# A minibinder on the strands and loops of an LppA-like lipoprotein

The surface covered by this binder, on an LppA-like lipoprotein from Thermomonosporaceae, is a set of β-strands and their adjoining loops, where small hydrophobic patches lie among arginines and histidines. The binder had 70 residues. The structures and binding effects described here may be plausible, but all were predicted, not measured.

Target: MKVTRICALVLALGSGCAHGMTLPEAADRLESDSRGVLAEGARRLGAPGARPRIVFNDRHPCGGGRSRRLLRGTVPLRHGPDPRVDLDNATDVTIGLARARGYRLERPPAITRKFRTFTMAREGSIVRMVVQLHGGHHSSMRIDASTVCLPGA

Starting binder: MDNFYIYDVRDFDFFQLIFFKYRDDDDDPYFLEVDKETGEISLNADDDDELSDEEKEEIIELAKEYLAEQ

Modelled complex:
């Protein structure tokens, strides 16, 4: 059984490469993951005919020749008579979608009667997704994704 | 009088969420979003419908006081 040793070696090499990641590489990751979660969110949780909408996808300077990528996307969600039930389901589904893409929940969700928010981050925290789930008449998912500050413009 | 207190704050790269609870109640909190670039404070439509003008003014003022102390 040799799979364990190969996986360990691959992880070590991956960690070394992560220190040299450029902004274009991280931005590609951010965009692919964010669009994926929004698209699957629309399919599993969306209001009838719901489609993801990218509100912005911008580069912000950080100084010192470094920049970061910021993306916001939204999906209208279906809702029933009880926002708590809708939001509990949407939270579980959305965390699962992000986890399938290598993200981890950073801390327990913040919870109100009609709202959930939480942060999902990839290994090394190079990309974070802040998820907002709104219940009630204006049910929606919003994702604000960002990279850390990185070289490579 | 002070009807609310700040229950929790979630600080993100581009905005903050500030959560408020009634002092004399165990209700779920309300929240405001603060844009870090513009300083704009916003309340979602459903919470806007539930709170009185006086209550909205109070939580906005509490948020401003909190922000001034950062």
């Amino acid at each position: 059984m040799k799979v364990t040793r190969i996986c360990a070696l691959v992880l070590a090499l991956g960690s070394g490469c992560a220190h040299g990641m450029t902004l274009p590489e991280a931005a590609d990751r951010l965009e692919s993951d964010s669009r994926g979660v929004l698209a699957e969110g629309a399919r599993r949780l969306g209001a009838p005919g719901a489609r993801p909408r990218i509100v912005f996808n911008d580069r912000h300077p950080c100084g010192g020749g470094r920049s970061r990528r910021l993306l916001r996307g939204t999906v209208p969600l279906r809702h029933g008579p009880d926002p708590r039930v809708d939001l509990d389901n949407a939270t579980d589904v959305t965390i699962g979608l992000a986890r399938a893409r290598g993200y981890r929940l950073e801390r327990p969700p913040a919870i109100t009667r009609k709202f959930r928010t939480f942060t999902m981050a990839r290994e090394g925290s190079i990309v974070r997704m802040v998820v907002q789930l709104h219940g009630g008449h204006h049910s929606s998912m919003r994702i604000d994704a960002s990279t850390v500050c990185l070289p490579g413009a | 009088m002070d009807n609310f207190y700040i229950y929790d704050v979630r600080d993100f790269d581009f905005f903050q969420l500030i959560f408020f609870k009634y002092r004399d109640d165990d209700d779920d909190p309300y929240f405001l979003e603060v844009d870090k670039e513009t300083g704009e404070i916003s309340l979602n439509a459903d919470d806007d419908d539930e709170l009185s003008d006086e209550e909205k003014e109070e939580i906005i003022e509490l948020a401003k006081e909190y922000l001034a102390e950062q």

Residues discussed with numbers up to 50 are the binder's, and those above 50 are the target's. Each design was made from the best design so far and compared with it.

## The strands and the loop at 12–14

The first mutation was Phe31→Leu, where the binder's third strand rested against target Phe115. It came out ahead in the prediction and was carried forward. Leucine kept that contact, while Leu17 gained one with Gln132, and salt bridges formed from Glu33 to Arg72 and from Asp47 to Lys114. The smaller side chain may have let its neighbours settle closer.

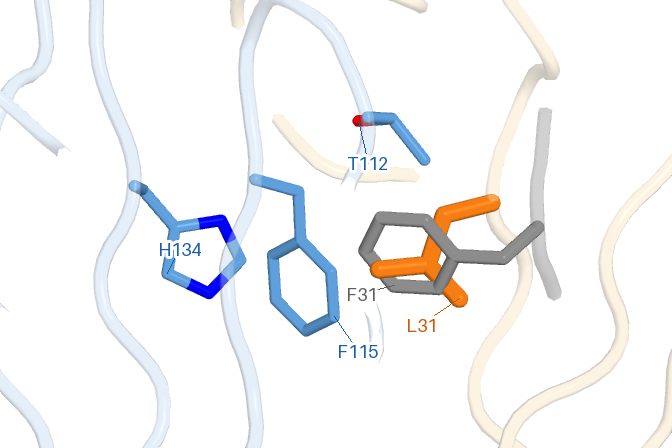
Phe31→Leu beside Thr112, Phe115 and His134, with the old side chain gray, the new one orange and target residues blue. Here and below, any dashes link polar atoms that lie close in one sampled model; only those that persist from model to model count as bonds in the text.

Phe12→Tyr altered a loop residue lying on target Val130. The mutation was predicted to be neutral and was not kept. Tyrosine lay on the same valine, suggesting room for a hydroxyl but little use for it.

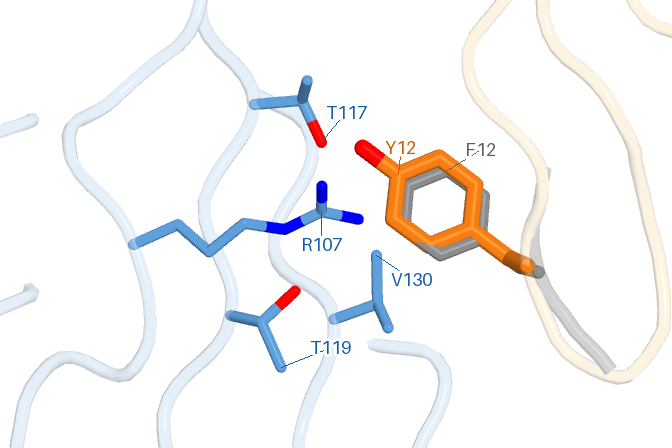
Phe12→Tyr with target Arg107, Thr117, Thr119 and Val130.

Phe12→Ala/Glu37→Asp/Asp47→Glu changed that Val130 contact, a hydrogen bond to His60 and the salt bridge to Lys114. The predicted effect was strongly negative. All three interactions faded, the binder shifted, and Leu17 came off Phe115 and Gln132. Removing the ring is a plausible cause, though the other mutations may have contributed.

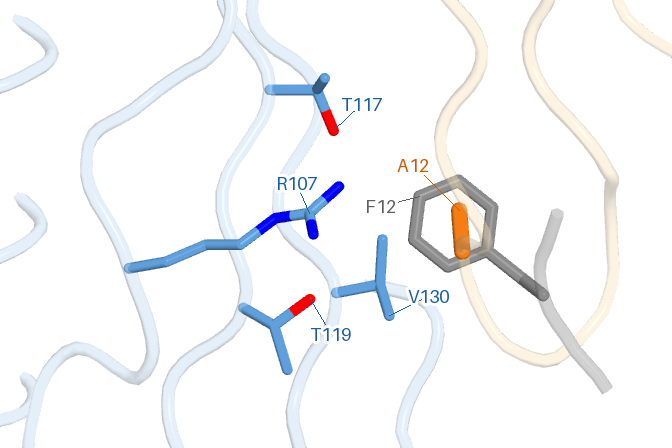
Phe12→Ala with target Thr117, Thr119 and Val130.

Phe14→Tyr modified a ring nestled against target Arg68 and Leu70. This design came out behind in the prediction. Tyrosine kept Leu70 but traded Arg68 for Asp144, so the hydroxyl probably drew the ring out of a better seat.

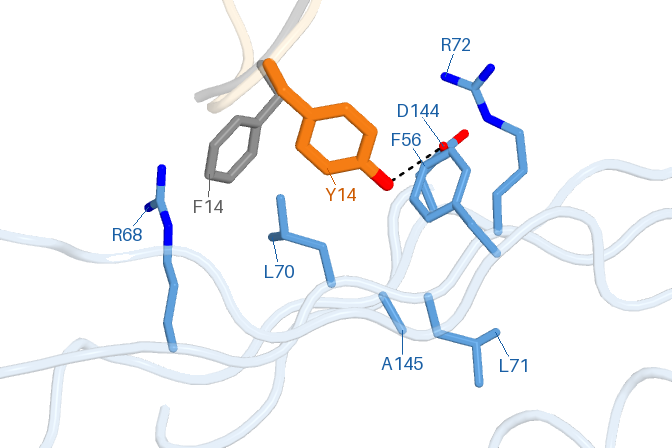
Phe14→Tyr with target Arg68, Leu70 and Asp144.

In Asp13→Gly/Leu17→Glu/Asp49→Ser, the original residues formed a salt bridge with Arg68, covered Phe115, Thr117 and Gln132, and grazed His138, respectively. The combination was predicted to be deleterious. The salt bridge disappeared, Ser49 made no lasting contact, and Glu17 offered only a hydrogen bond to Gln132, likely a poor exchange for nonpolar packing.

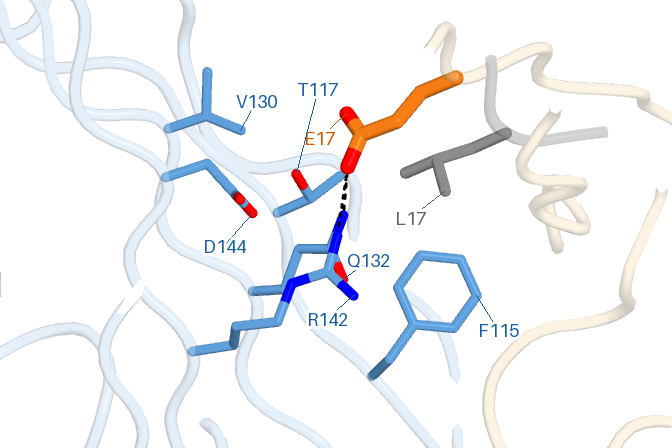
Leu17→Glu with target Phe115, Thr117 and Gln132.

## The acidic side chains

Asp28→Glu/Glu37→Ala/Asp46→Glu involved a salt bridge to Arg113, the hydrogen bond to His60, and a helix residue that touched Gly136 and hydrogen-bonded to the His137 backbone. The prediction was essentially unchanged, and the design was set aside. Glu46 additionally reached the His138 backbone, while Glu28 moved to Lys114 and Ala37 let go of His60. Gains and losses may have cancelled.

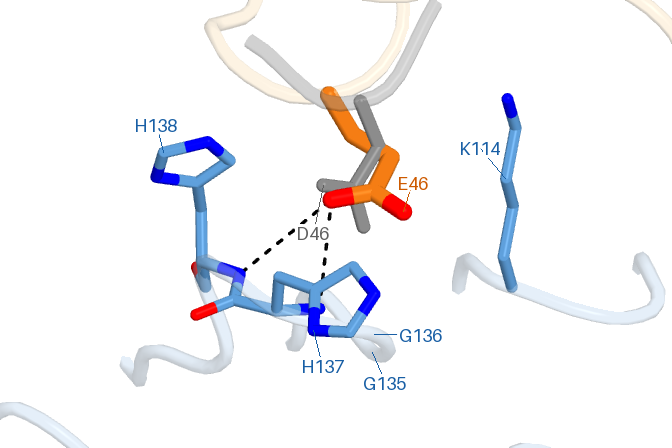
Asp46→Glu beside target Gly136, His137 and His138.

Glu33→Asn replaced a third-strand carboxylate that bridged target Arg72 and Arg142 and hydrogen-bonded to Gln132. It came out far behind in the prediction, with no reliable placement of the binder. Shorter and uncharged, asparagine presumably could not engage both arginines.

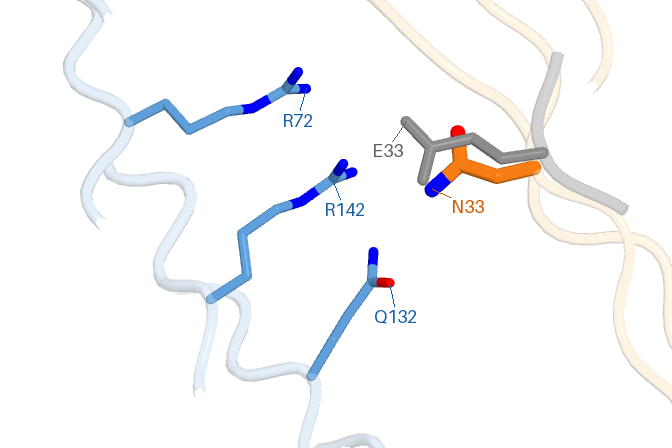
Glu33→Asn with target Arg72, Gln132 and Arg142.

Asp49→Ser, now alone, changed the helix residue that brushed target His138. Its predicted effect was negligible, and it was not retained. Serine had no persistent contact, but there was little to lose. The earlier setback that included it therefore more likely arose at position 13 or 17.

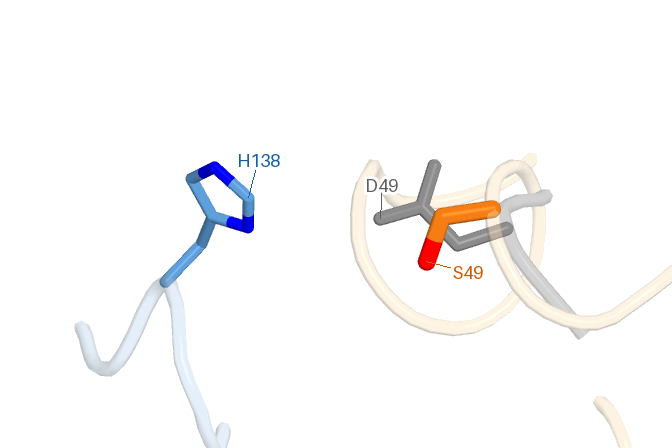
Asp49→Ser near target His138.

## The aromatic contacts and their charged neighbours

Phe12→Leu/Phe14→Ile/Phe19→Tyr changed the rings on Val130, on Arg68 and Leu70, and on Thr112 and Phe115. This was predicted to be highly deleterious, and the complex could not be modelled with confidence. Disturbing these hydrophobic contacts together may have been too much, but their separate effects are unknown.

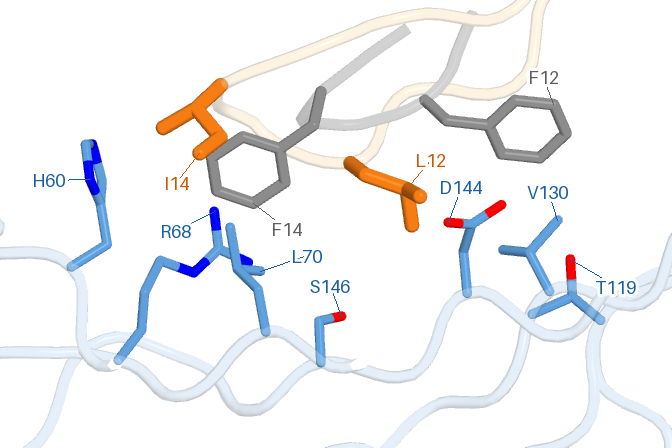
Phe14→Ile and Phe12→Leu with target Arg68, Leu70 and Val130.

Phe12→Gly/Phe14→Leu/Asp47→Ser again replaced the loop rings on Val130 and on Arg68 and Leu70, along with the acid paired with Lys114. The design fell well behind in the prediction and had no dependable binding mode. Glycine offers no side chain for packing and may also have loosened the loop.

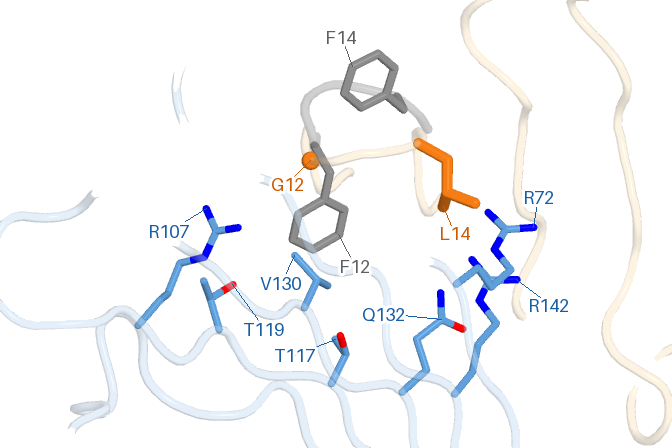
Phe14→Leu and Phe12→Gly, laid onto the earlier design's pose, with target Thr117, Thr119 and Val130.

Glu33→Arg reversed the charge facing target Arg72, Arg142 and Gln132. The predicted effect was severely negative, leaving the binder's position uncertain. Repulsion is likely, but neutral asparagine had also fared badly, so loss of the carboxylate may be explanation enough.

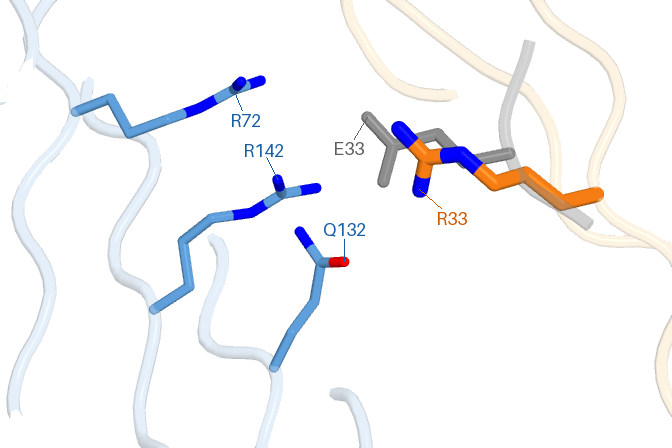
Glu33→Arg with target Arg72, Gln132 and Arg142.

Asp13→Ser/Leu17→Phe/Asp46→Glu altered the Arg68 salt bridge, the leucine over Phe115, Thr117 and Gln132, and the contact with Gly136 and His137. It came out far behind in the prediction, without a credible docked structure. Glu46 had appeared in a neutral design, so suspicion fell more on the lost charge at 13 or crowding at 17.

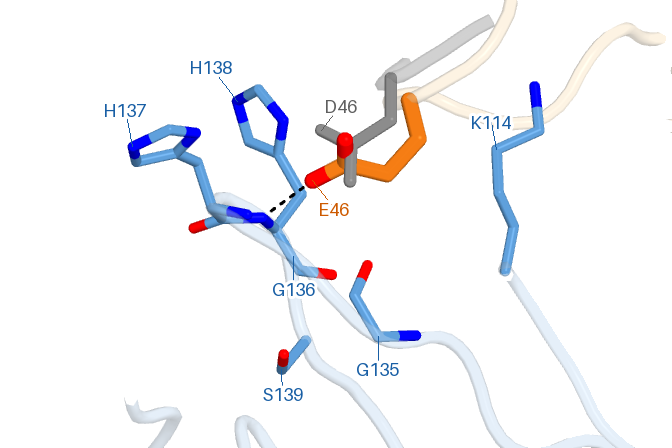
Asp46→Glu with target Lys114, Gly136, His137 and His138.

Phe15→Ile changed a second-strand ring lying against target Asp144. The mutation was predicted to be deleterious. Isoleucine only skimmed Asp144 and nearby residues such as Val130, and Phe19 lost Thr112. The shorter, branched side chain probably could not fill the same space.

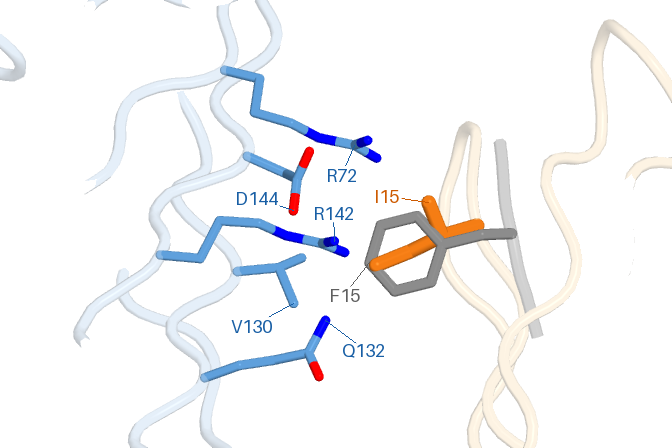
Phe15→Ile with target Arg72, Val130, Gln132, Arg142 and Asp144.

Phe12→Trp/Asp28→Glu/Glu50→Asp changed the ring on Val130 and acids paired with Arg113 and Lys114. The predicted effect was negative. Tryptophan spread onto Arg107 and Thr119, and both mutated acids kept their salt bridges, but Asp47 lost its own to Lys114. That loss may have mattered, though the contacts do not clearly explain the result.

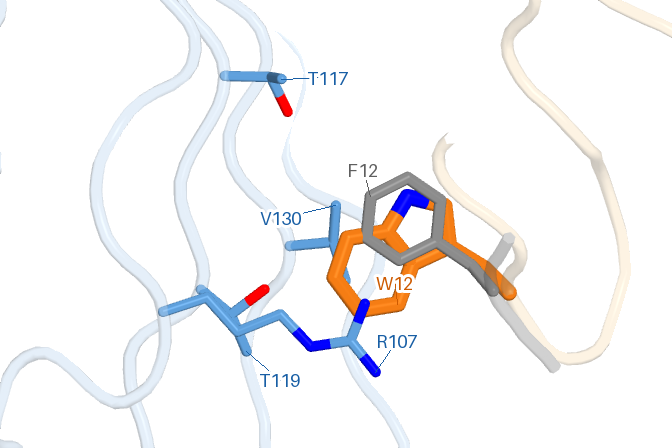
Phe12→Trp with target Arg107, Thr119 and Val130.

Phe12→Leu/Asp13→Asn/Glu37→Asp involved the contacts with Val130, Arg68 and His60. This design was predicted to be very deleterious, and no convincing complex emerged. Losing a ring and the adjacent charge may have unseated the loop, although Asp37 could share responsibility.

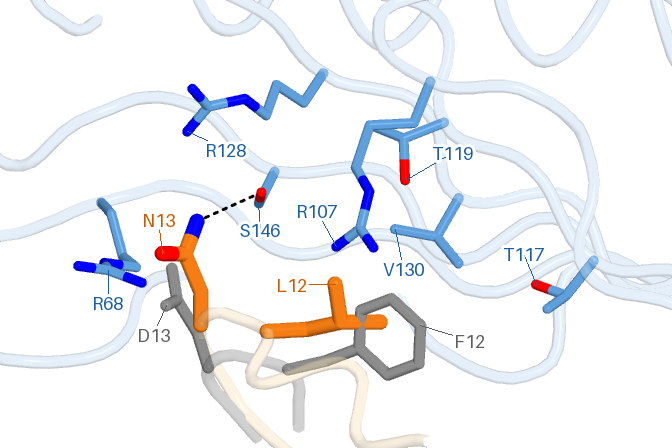
Phe12→Leu and Asp13→Asn with target Arg68, Thr119 and Val130.

Phe14→Pro replaced only the ring against target Arg68 and Leu70. It came out behind in the prediction. Proline made no sustained contact, and Arg10 lost Ala110 while Leu17 lost Gln132. As with tyrosine, the likely cost was giving up phenylalanine's fit, here perhaps with an altered backbone too.

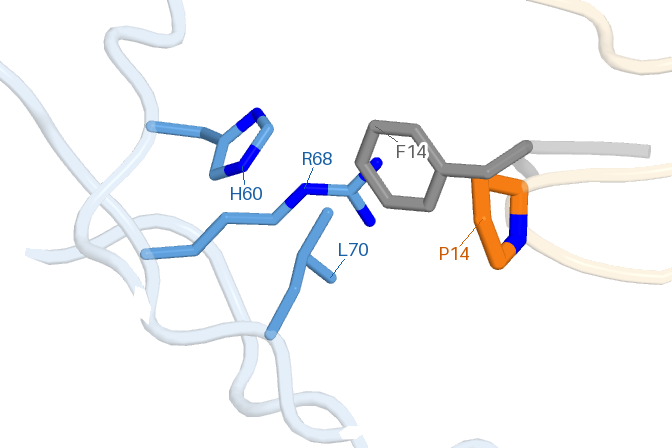
Phe14→Pro with target His60, Arg68 and Leu70.

## The interface at target loops 113–114 and 135–138

Asn44→Pro changed a loop residue just before the binder's first helix, where asparagine had scarcely reached target His134. It was predicted to be beneficial and became the best design so far. Proline rested on His134, Asp46 gained packing and a backbone hydrogen bond at His138, and Asp49 also hydrogen-bonded to His138. A stiffer entry to the helix may have positioned both acids.

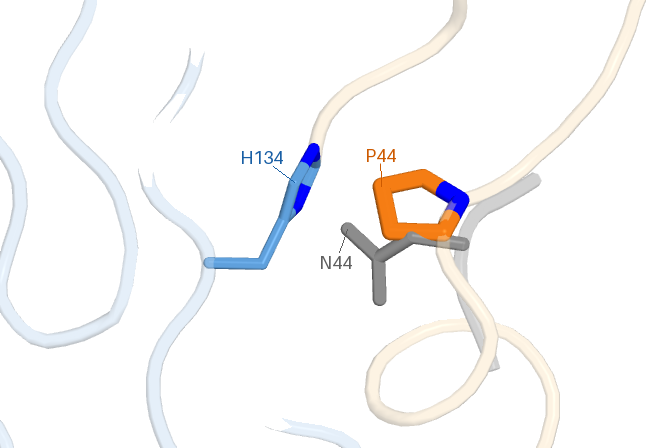
Asn44→Pro beside target His134.

In Asp28→Glu/Pro29→Ala/Asp49→Glu, the old Asp28 touched Thr112 and Arg113 and hydrogen-bonded to the latter's backbone, Pro29 lay on Thr112, and Asp49 hydrogen-bonded to His138. The predicted effect was positive, and all three mutations were kept. Glu28 formed a salt bridge with Arg113, while Ala29 and Glu49 preserved their predecessors' contacts. Alanine may have freed the loop to suit the longer acid, but Glu28 had also appeared in neutral and deleterious combinations, and no single mutation can be credited.

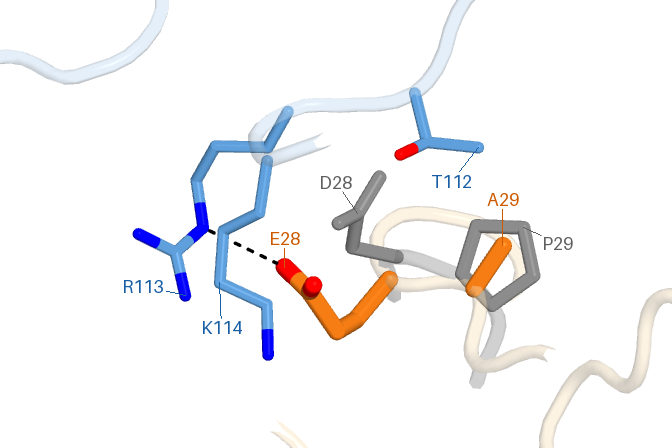
Asp28→Glu and Pro29→Ala with target Thr112, Arg113 and Lys114.

## What this surface asks of a binder

The best design overall carried Asp28→Glu/Pro29→Ala/Phe31→Leu/Asn44→Pro/Asp49→Glu. It came out far ahead of the start in the prediction, with a confidently modelled interface.

Final binder: MDNFYIYDVRDFDFFQLIFFKYRDDDDEAYLLEVDKETGEISLPADDDEELSDEEKEEIIELAKEYLAEQ

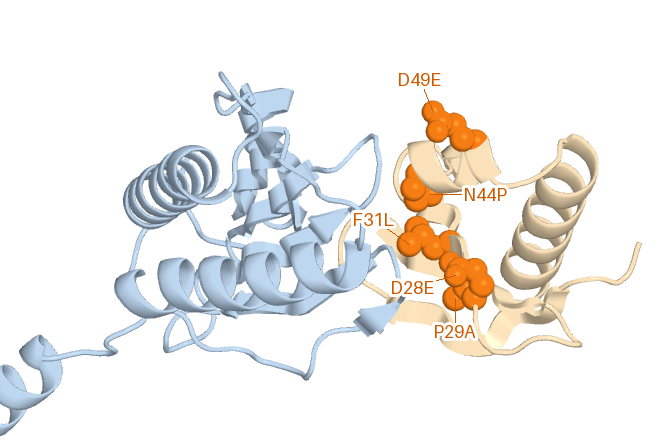
The final complex, with the target pale blue, the binder pale orange and side chains that differ from the start as orange spheres.

The predictions favor a hydrophobic face supported by well-placed acids. The clearest requirement was binder Glu33, between target Arg72 and Arg142. Phenylalanine was preferred at 14, against Arg68 and Leu70, and at 15, against Val130 and Asp144, while position 12 accepted phenylalanine or tyrosine on Val130. Around target Phe115, leucine was favored over phenylalanine at 31, alongside Leu17 and Phe19.

At the edges, the predictions favor proline at 44 against His134, with acids at 46 and 49 reaching the His137–His138 loop. The best design also paired Asp13 with Arg68, Glu28 with Arg113, and Asp47 and Glu50 with Lys114, although none of these salt bridges was tested alone.

The predictions argue against removing or reversing the charge at 33, shrinking the rings at 14 or 15, or adding a hydroxyl at 14. On evidence from combinations only, they also discourage a nonaromatic residue at 12, an uncharged one at 13, and a charged or bulkier one at 17.